Mutating a Nanobody Against a Putative PqqD Protein

The target was the putative coenzyme PQQ synthesis protein D (PqqD) of Desulfamplus magnetovallimortis, possibly one domain of the full protein. Its site lay where a short strand and a loop meet two helices, and mixed hydrophobic side chains with charged ones. The binder was a 118-residue nanobody, numbered sequentially rather than by an antibody scheme.

Target sequence: MREKLGKKLCINNDLTWRDLNGELVVLNSKNGDYHMFNEVGRLIWLALVDNQNTSDIATSITESFEVDFDHALKDVQNFVHDIAQRGLLK

Starting nanobody: QVQLVETGGGLVQAGGSLRLSCATSGFTFSYNDMGWYRQAPGKERELVASISSDGSTNYADSVKGRFTISRDNAKNTISLEMNSLKPDDTAVYYCNITSRLFFSENNWGQGTQVTVSS

Here is the predicted structure of the unmutated complex.
């Protein structure tokens, strides 16, 4: 996340999401697509929705899982790319 | 939407060769670890070969030295070169993402049948 007010990552307006048994179900109401996020994906998604920057998210991952910071940061960046490909960002 | 389309299967005599191909879409191919699985009738689906995003490969003992997995990030495809085929290799072959770090959907293609006659 950039520190400036102008965010580069905007969540698609047509999405709703709900917790389901520790995972997250994200529905695109416009096209009916479902996306199922596991525990890690849920953590990253909710942090992005809460406007946390990618560095802080990576730190949170290292606190919850057995990975170092560089690996966690790469995972966050890959997750962002994946959700963009899925149409979950503006 | 994740899509996986397997091709290249067929009927071949023991000792023969086949090359399978998997076309993918709906996800970031270059960052994902991919693999080939197979399922024979009455058996569980098993991973036979995998290739990481950095190109590292791993093989089940039953296919080591005979099968080669490869990926083409420009075309979003993976391939499986199968040599020295045995009747025990008879199965439906599927490709899929092997490491689901973020998502829990289970998306399988229709697979491609490989039949190895004696």
């Amino acid at each position: 996340m950039r520190e400036k007010l102008g965010k580069k990552l905007c969540i698609n307006n047509d999405l709703t999401w709900r917790d389901l048994n520790g995972e997250l179900v994200v529905l695109n109401s416009k096209n009916g697509d479902y996306h199922m996020f596991n525990e890690v994906g849920r953590l990253i998604w909710l942090a992005l929705v809460d406007n946390q920057n990618t560095s802080d998210i990576a730190t949170s991952i290292t606190e919850s899982f057995e990975v170092d910071f560089d690996h966690a940061l790469k995972d966050v960046q890959n997750f962002v790319h994946d959700i963009a490909q899925r149409g979950l960002l503006k | 939407q994740v899509q996986l389309v397997e091709t290249g299967g067929g009927l071949v005599q023991a000792g023969g060769s086949l090359r399978l191909s998997c076309a993918t879409s709906g996800f970031t191919f270059s960052y994902n670890d991919m693999g080939w699985y197979r399922q024979a009738p009455g058996k569980e689906r098993e991973l036979v070969a995998s290739i990481s995003s950095d190109g590292s490969t791993n093989y089940a003992d039953s296919v080591k030295g005979r099968f080669t997995i490869s990926r083409d990030n420009a075309k979003n495809t993976i391939s499986l070169e199968m040599n020295s085929l045995k009747p025990d290799d008879t199965a439906v072959y599927y490709c899929n993402i092997t490491s689901r770090l973020f998502f829990s959907e289970n998306n399988w293609g229709q697979g491609t049948q490989v039949t190895v006659s004696s």

All structures and binding outcomes here were computed, not measured. Each candidate was made from the working design, the best found up to that point, and compared with it.

The first candidate carried F102Q, in the binder's CDR3 loop. Phe102 shared a backbone hydrogen bond with the target's Asn38 and packed against Val40, Ile44, Asp75, Asn78 and Phe79. Computationally, this candidate bound far less favorably than the starting design, which was retained. No reliable pose emerged. Glutamine can make the same backbone bond, so the likely problem was a polar amide replacing a ring in a largely hydrophobic pocket.

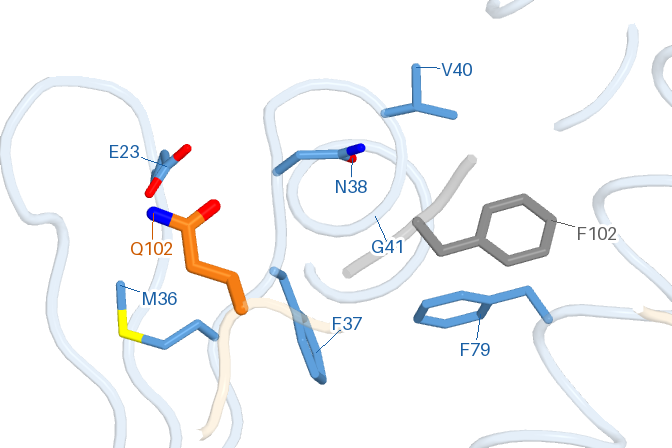
F102Q laid onto the earlier pose near the target's Asn38, Val40 and Phe79, with the old side chain gray, the new one orange and target residues blue. These views use one predicted model apiece and draw its polar contacts as dashes; the text follows the consensus of the predictions, so the two can differ.

Next came L101I + F103G. Leu101 hydrogen-bonded through its backbone to the target's Asn38, while Phe103 lay against Phe37, Phe79, Asp82, Ile83 and Arg86. The variant was predicted to bind much worse and was discarded. Its placement was uncertain. Glycine removes the ring and loosens the backbone, a plausible cause, although the isoleucine may have contributed.

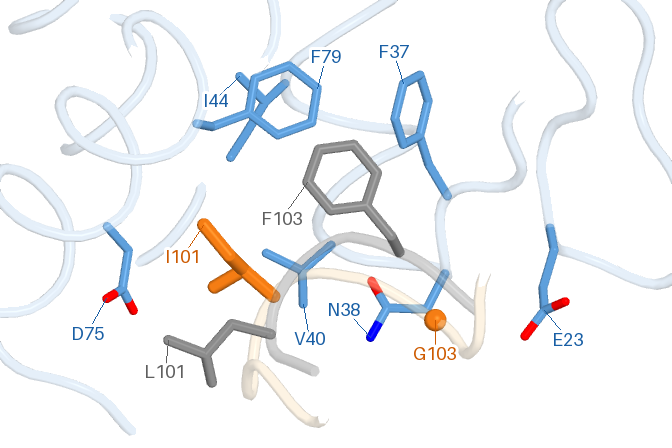
L101I + F103G, with the target's Phe37, Asn38 and Phe79.

Y31M changed a CDR1 tyrosine that rested on the target's Asn78 and His81. In this variant, the predicted association was weaker than in the working design, so tyrosine stayed. The model gave no dependable pose. A flexible methionine may be a poor substitute for a flat ring against histidine.

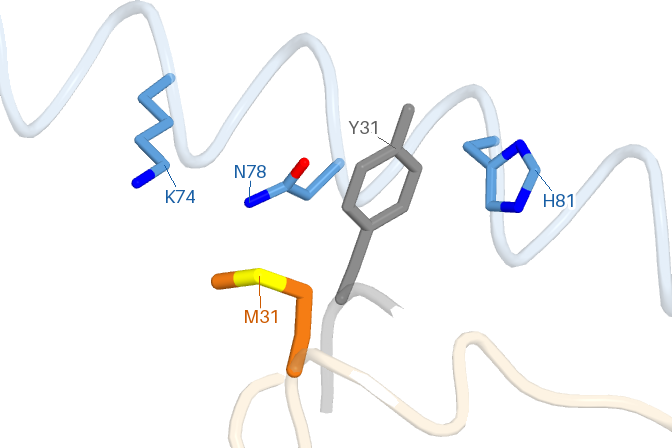
Y31M beside the target's Lys74, Asn78 and His81.

In N32W + R100D, the binder's Asn32 had no consistent target contact, and Arg100 made a backbone hydrogen bond to the target's Asn38. Computationally, this candidate compared very unfavorably and was dropped. It could not be placed with confidence. Tryptophan adds bulk, and aspartate reverses a charge near an acidic stretch of target helix; either could have been responsible.

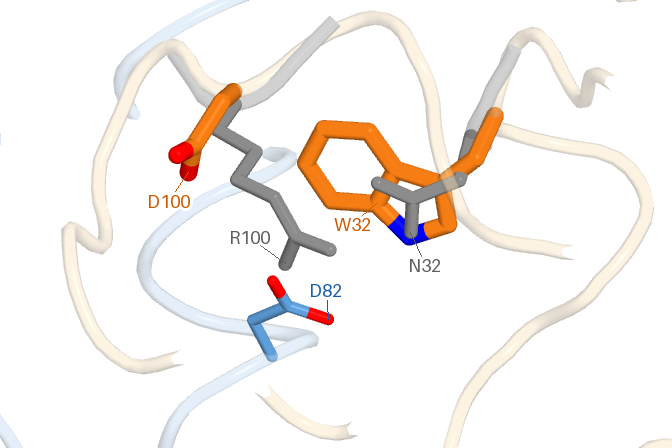
N32W + R100D, with the target's Asp82.

T28K replaced a CDR1 threonine that hydrogen-bonded to the target's His81 and Asp82. The variant was predicted to bind much worse, and threonine was kept. No trustworthy pose resulted. Although lysine might pair with aspartate, its long chain probably could not reproduce the close bonds of a short hydroxyl side chain.

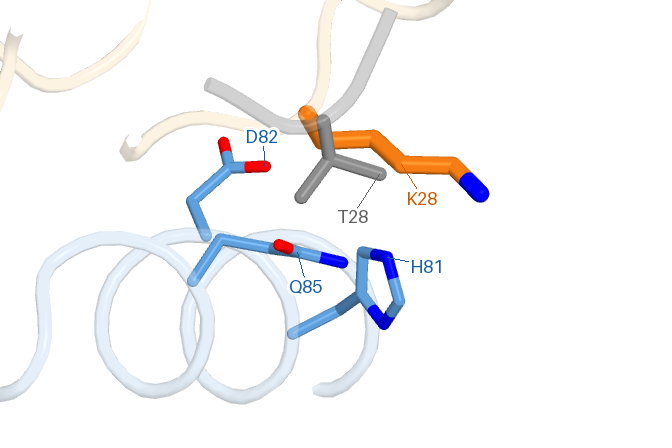
T28K near the target's His81, Asp82 and Gln85.

N32R + S104T revisited the uninvolved Asn32 and changed Ser104, which hydrogen-bonded to the target's Glu23, paired backbones with Met36 and touched Asn38. In this variant, the predicted association was far stronger, and it became the working design. Arg32 packed on the target's Asn78 and formed a salt bridge with Asp82. Thr104 gave up Glu23 but kept the backbone pairing and packed on Met36 and Asn38.

Neighboring binder residues also adjusted. Arg100 exchanged its backbone bond to Asn38 for packing on the target's Val40 and Asp75 and a salt bridge with the latter, while Thr28 lost its bond to Asp82 and Tyr31 left Asn78. Pairing arginines with the helix's aspartates was a likely source of the gain, though the two mutations were not separated here.

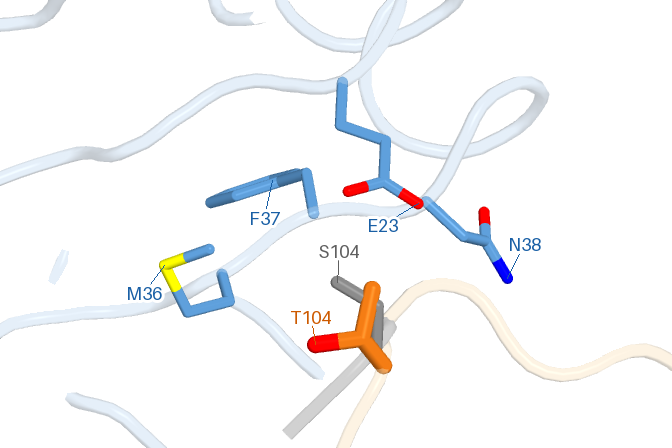
S104T among the target's Glu23, Met36, Phe37 and Asn38.

L101T + F102L altered two residues whose backbones bonded to the target's Asn38. Phe102 still occupied its pocket, now also touching the target's Gly41. Computationally, the candidate bound far less favorably than the working design and was set aside. No pose was well supported. Leucine is hydrophobic but may underfill a pocket suited to a ring, and threonine's branching may have disturbed the adjacent backbone.

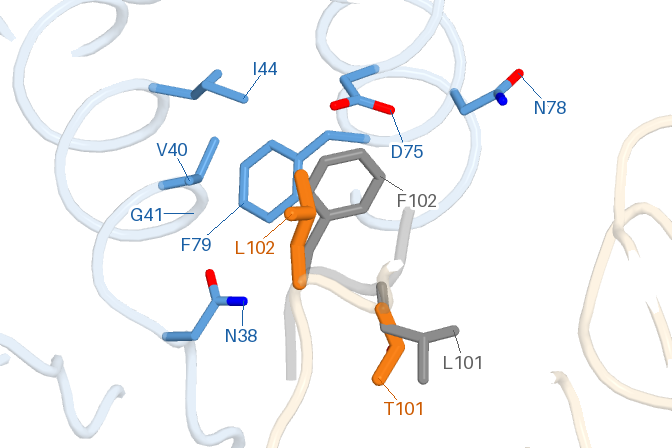
L101T + F102L, with the target's Asn38, Val40, Ile44 and Phe79.

R32N + S99L restored the original asparagine in place of Arg32, which contacted the target's Asn78 and Asp82, and enlarged Ser99, which only grazed Asn78. The variant was predicted to bind much worse and was not kept. Its pose was unresolved. Losing the salt bridge was a reasonable explanation, but crowding by Leu99 could not be excluded.

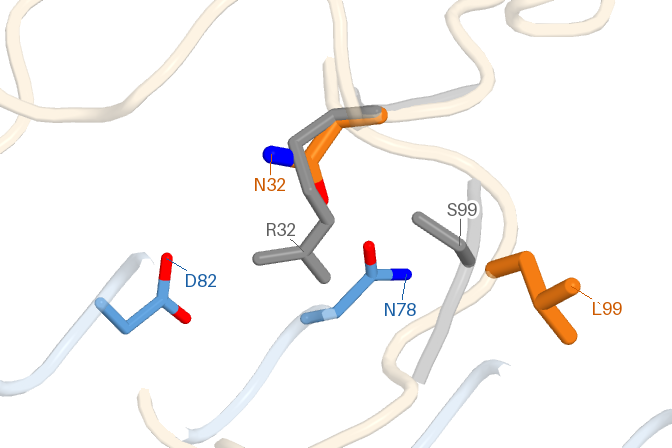
R32N + S99L laid onto the earlier pose, with the target's Asn78 and Asp82.

E105G removed the CDR3 side chain that formed a salt bridge with the target's Arg86. In this variant, the predicted association was far weaker, so glutamate remained. The model did not settle on a pose. The lost charge pair probably mattered, as might the flexibility glycine added to the loop.

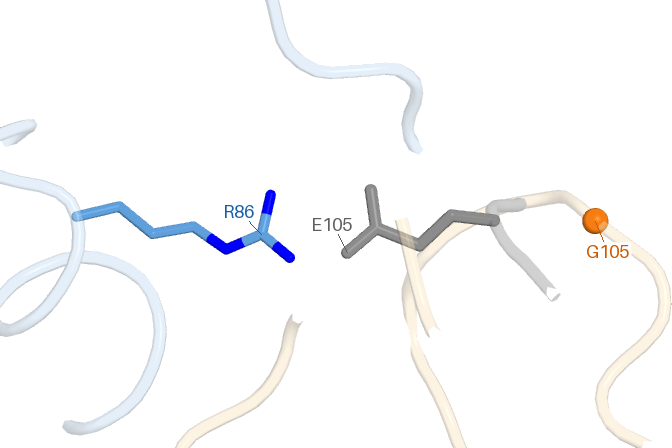
E105G beside the target's Arg86.

T104N changed the threonine that paired backbones with the target's Met36 and packed on Met36 and Asn38. Computationally, this candidate bound more favorably and became the working design. Asn104 retained the backbone pairing and the Asn38 contact, gave up packing on Met36, and added a hydrogen bond to the backbone of the target's Phe37. Its amide extends farther than a threonine hydroxyl, which probably allowed it to satisfy another polar group along the strand.

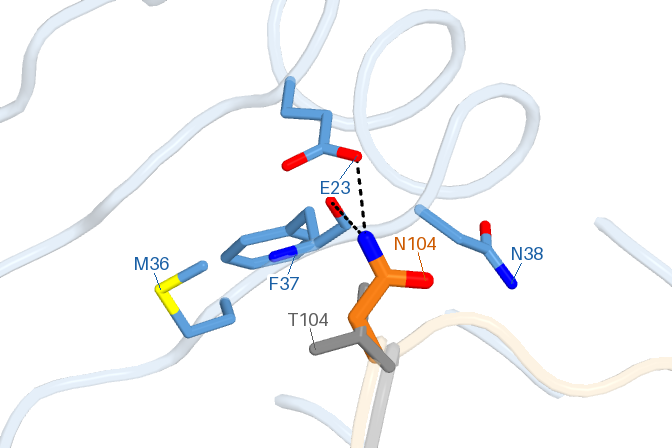
T104N among the target's Glu23, Met36, Phe37 and Asn38.

R100H replaced the arginine that lay on the target's Val40 and formed a salt bridge with Asp75. The variant was predicted to bind much worse and was rejected. No credible pose was obtained. Histidine is shorter and mostly uncharged at neutral pH, so it was unlikely to maintain the ion pair.

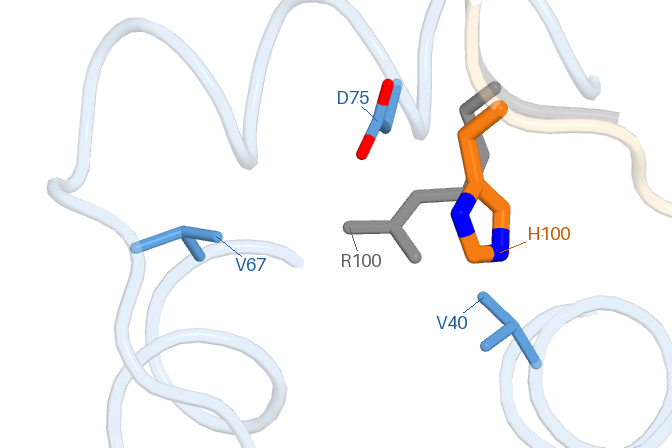
R100H near the target's Val40, Val67 and Asp75.

D33T + L101V changed the binder's Asp33, by now in a salt bridge with the target's Lys74, and Leu101, with its backbone bond to Asn38. In this variant, the predicted association was far weaker, and the working design stood. Val101 preserved the backbone bond, whereas Thr33 made no lasting contact. The missing salt bridge was therefore the more evident suspect, although valine was not tested alone.

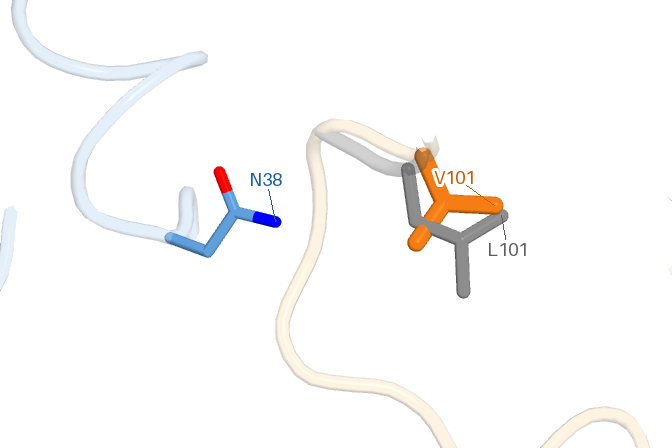
L101V beside the target's Asn38.

Y31L + D33E altered the binder's contacts with the target's His81 and Lys74, respectively. Computationally, the candidate bound far less favorably and was discarded. The pose shifted: Leu31 merely brushed the target's Gln85, Glu33 hydrogen-bonded to that residue, and Thr28 bonded to the target's own Asp33. The binder's Arg32 left Asn78 and Asp82 to lie against the like-charged Arg86, and Arg100 lost Val40. Exchanging attraction for repulsion probably outweighed the new bonds, though which mutation caused the shift was unclear.

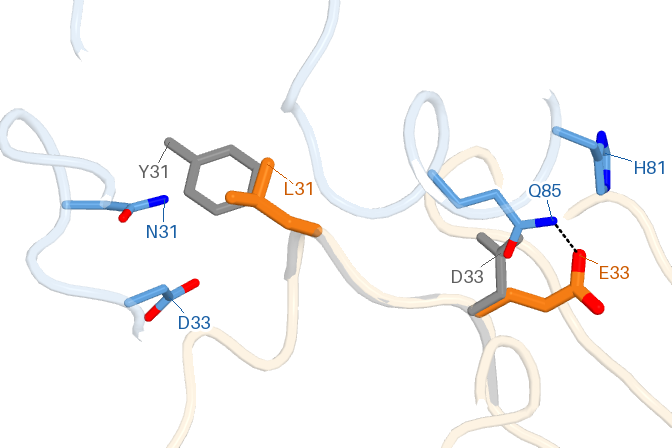
Y31L + D33E, with the old binder laid onto the new pose near the target's Asn31, Asp33, His81 and Gln85.

R100E + F102W changed the arginine paired with the target's Asp75 and the phenylalanine seated among Val40, Gly41, Ile44 and Phe79. The variant was predicted to bind much worse and was not pursued. It had no convincing pose. Glutamate would be expected to repel Asp75, and tryptophan might overfill the pocket, but their effects could not be separated.

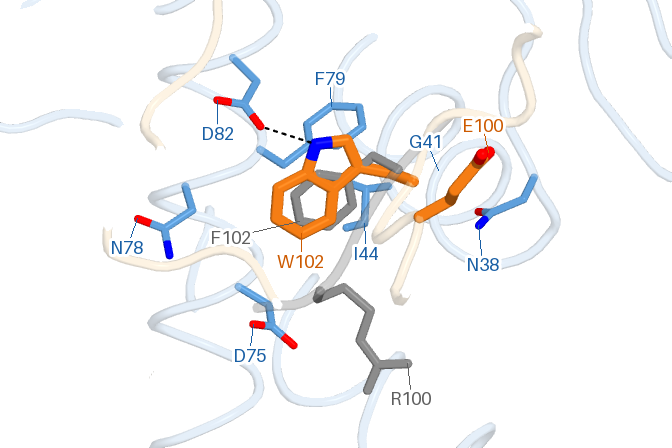
R100E + F102W, with the target's Gly41, Ile44, Asp75 and Phe79.

F27Y + Y31L modified CDR1, where Phe27 scarcely reached the target's Gln85 and Tyr31 packed on His81. In this variant, the predicted association was far weaker, and neither mutation was kept. The binder moved, leaving Tyr27 without a stable contact and the Leu31 backbone bonded to Gln85. Arg32 left the target's Asn78 and approached Arg86, Asp33 lost Lys74, and Arg100 lost Val40. Both shifted candidates contained Y31L, suggesting, without proving, that Tyr31 helped to position the binder.

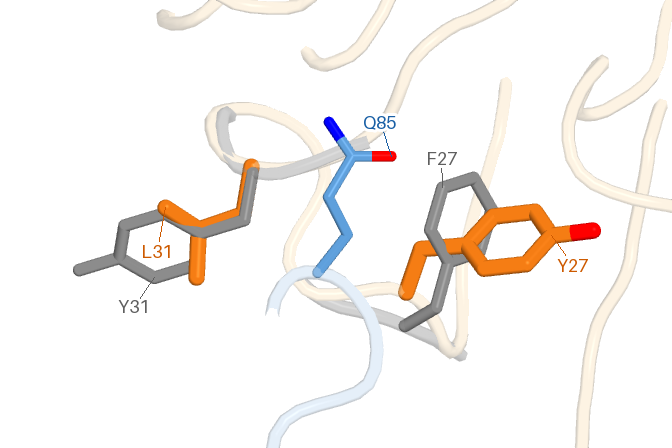
F27Y + Y31L, with the old binder laid onto the new pose near the target's Gln85.

N104S returned the original serine to the position where asparagine bonded to the backbones of the target's Met36 and Phe37 and touched Asn38. Computationally, this candidate bound less favorably, so asparagine stayed. Ser104 kept the Met36 pairing, packed on that residue and recovered the Glu23 hydrogen bond, but lost Phe37 and Asn38. As with threonine, the comparison suggested that reaching the Phe37 backbone was the more valuable interaction.

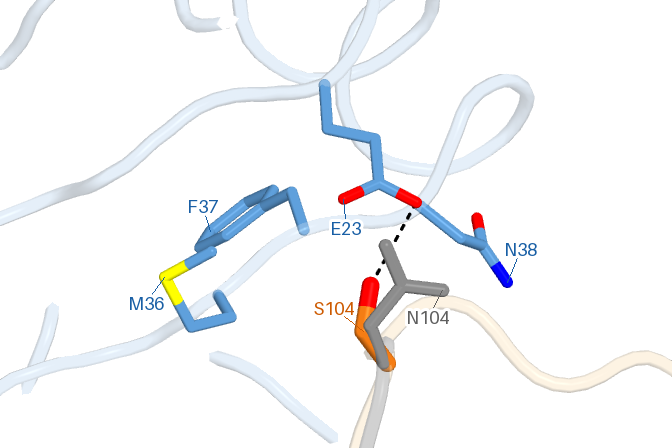
N104S among the target's Glu23, Met36, Phe37 and Asn38.

F27P replaced the binder's phenylalanine that lightly touched the target's Gln85. The variant was predicted to bind much worse and was dropped. No firm pose was found. So slight a contact hardly explained the loss; proline may instead have distorted CDR1.

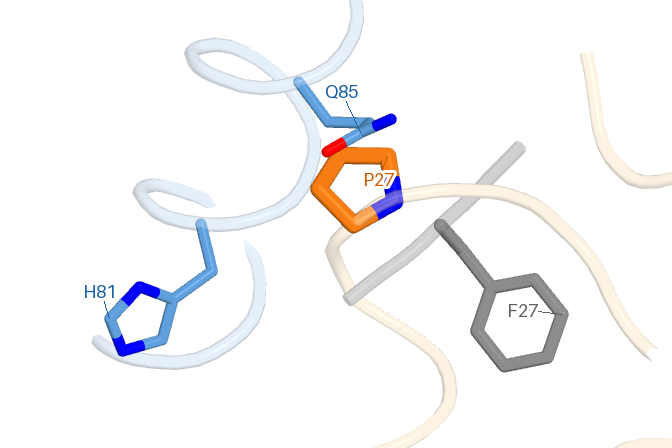
F27P laid onto the earlier pose, near the target's His81 and Gln85.

F27I put a branched hydrophobic side chain at the same marginal contact with Gln85. In this variant, the predicted association was far weaker, and phenylalanine remained. Ile27 made no consistent target contact. The binder's Phe103 gained packing on the target's Asp82, while Asn104 lost its bond to Phe37. These distant changes hinted that Phe27 supported the binding loops from within the nanobody.

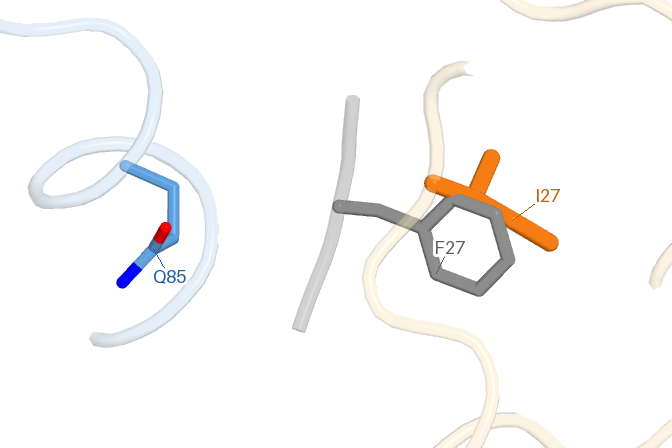
F27I beside the target's Gln85.

The best design overall was the T104N candidate, which differed from the start by N32R + S104N. It was predicted to bind far better than the starting nanobody, with moderate confidence in the modelled interface.

Final nanobody: QVQLVETGGGLVQAGGSLRLSCATSGFTFSYRDMGWYRQAPGKERELVASISSDGSTNYADSVKGRFTISRDNAKNTISLEMNSLKPDDTAVYYCNITSRLFFNENNWGQGTQVTVSS

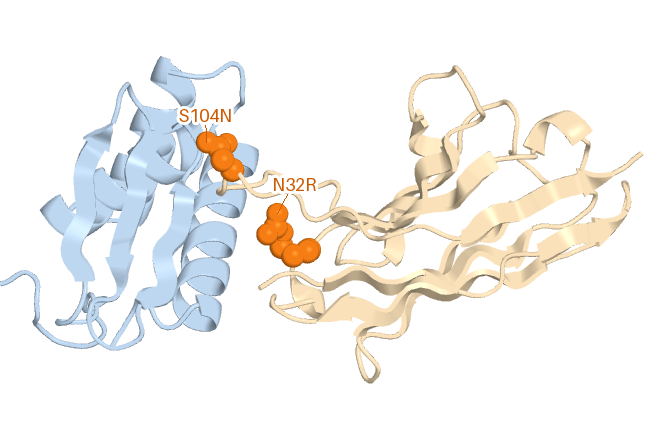
The final complex, with the target pale blue, the binder pale orange and side chains that differ from the start as orange spheres.

For this target, the predictions favored a CDR3 whose backbone bonded to the target's Asn38 at positions 101 and 102 and to Met36 at position 104. They favored phenylalanine at 102, in the pocket around the target's Val40, Gly41, Ile44 and Phe79, and retention of Phe103 against His35, Met36, Phe37 and Arg86. At 104, asparagine's amide was preferred to either small hydroxyl side chain.

Around this core, the favored design matched charges: binder Arg32 with target Asp82, Arg100 with Asp75, Asp33 with Lys74, and Glu105 with Arg86. The evidence was most direct for Arg100 and Glu105, each mutated alone. In CDR1, the predictions also favored Tyr31 against the target's His81, threonine over lysine at 28, and Phe27 despite its minimal contact. They argued against replacing the aromatic rings, introducing glycine into CDR3, removing or reversing the paired charges, and any shift that brought the binder's Arg32 beside the target's Arg86.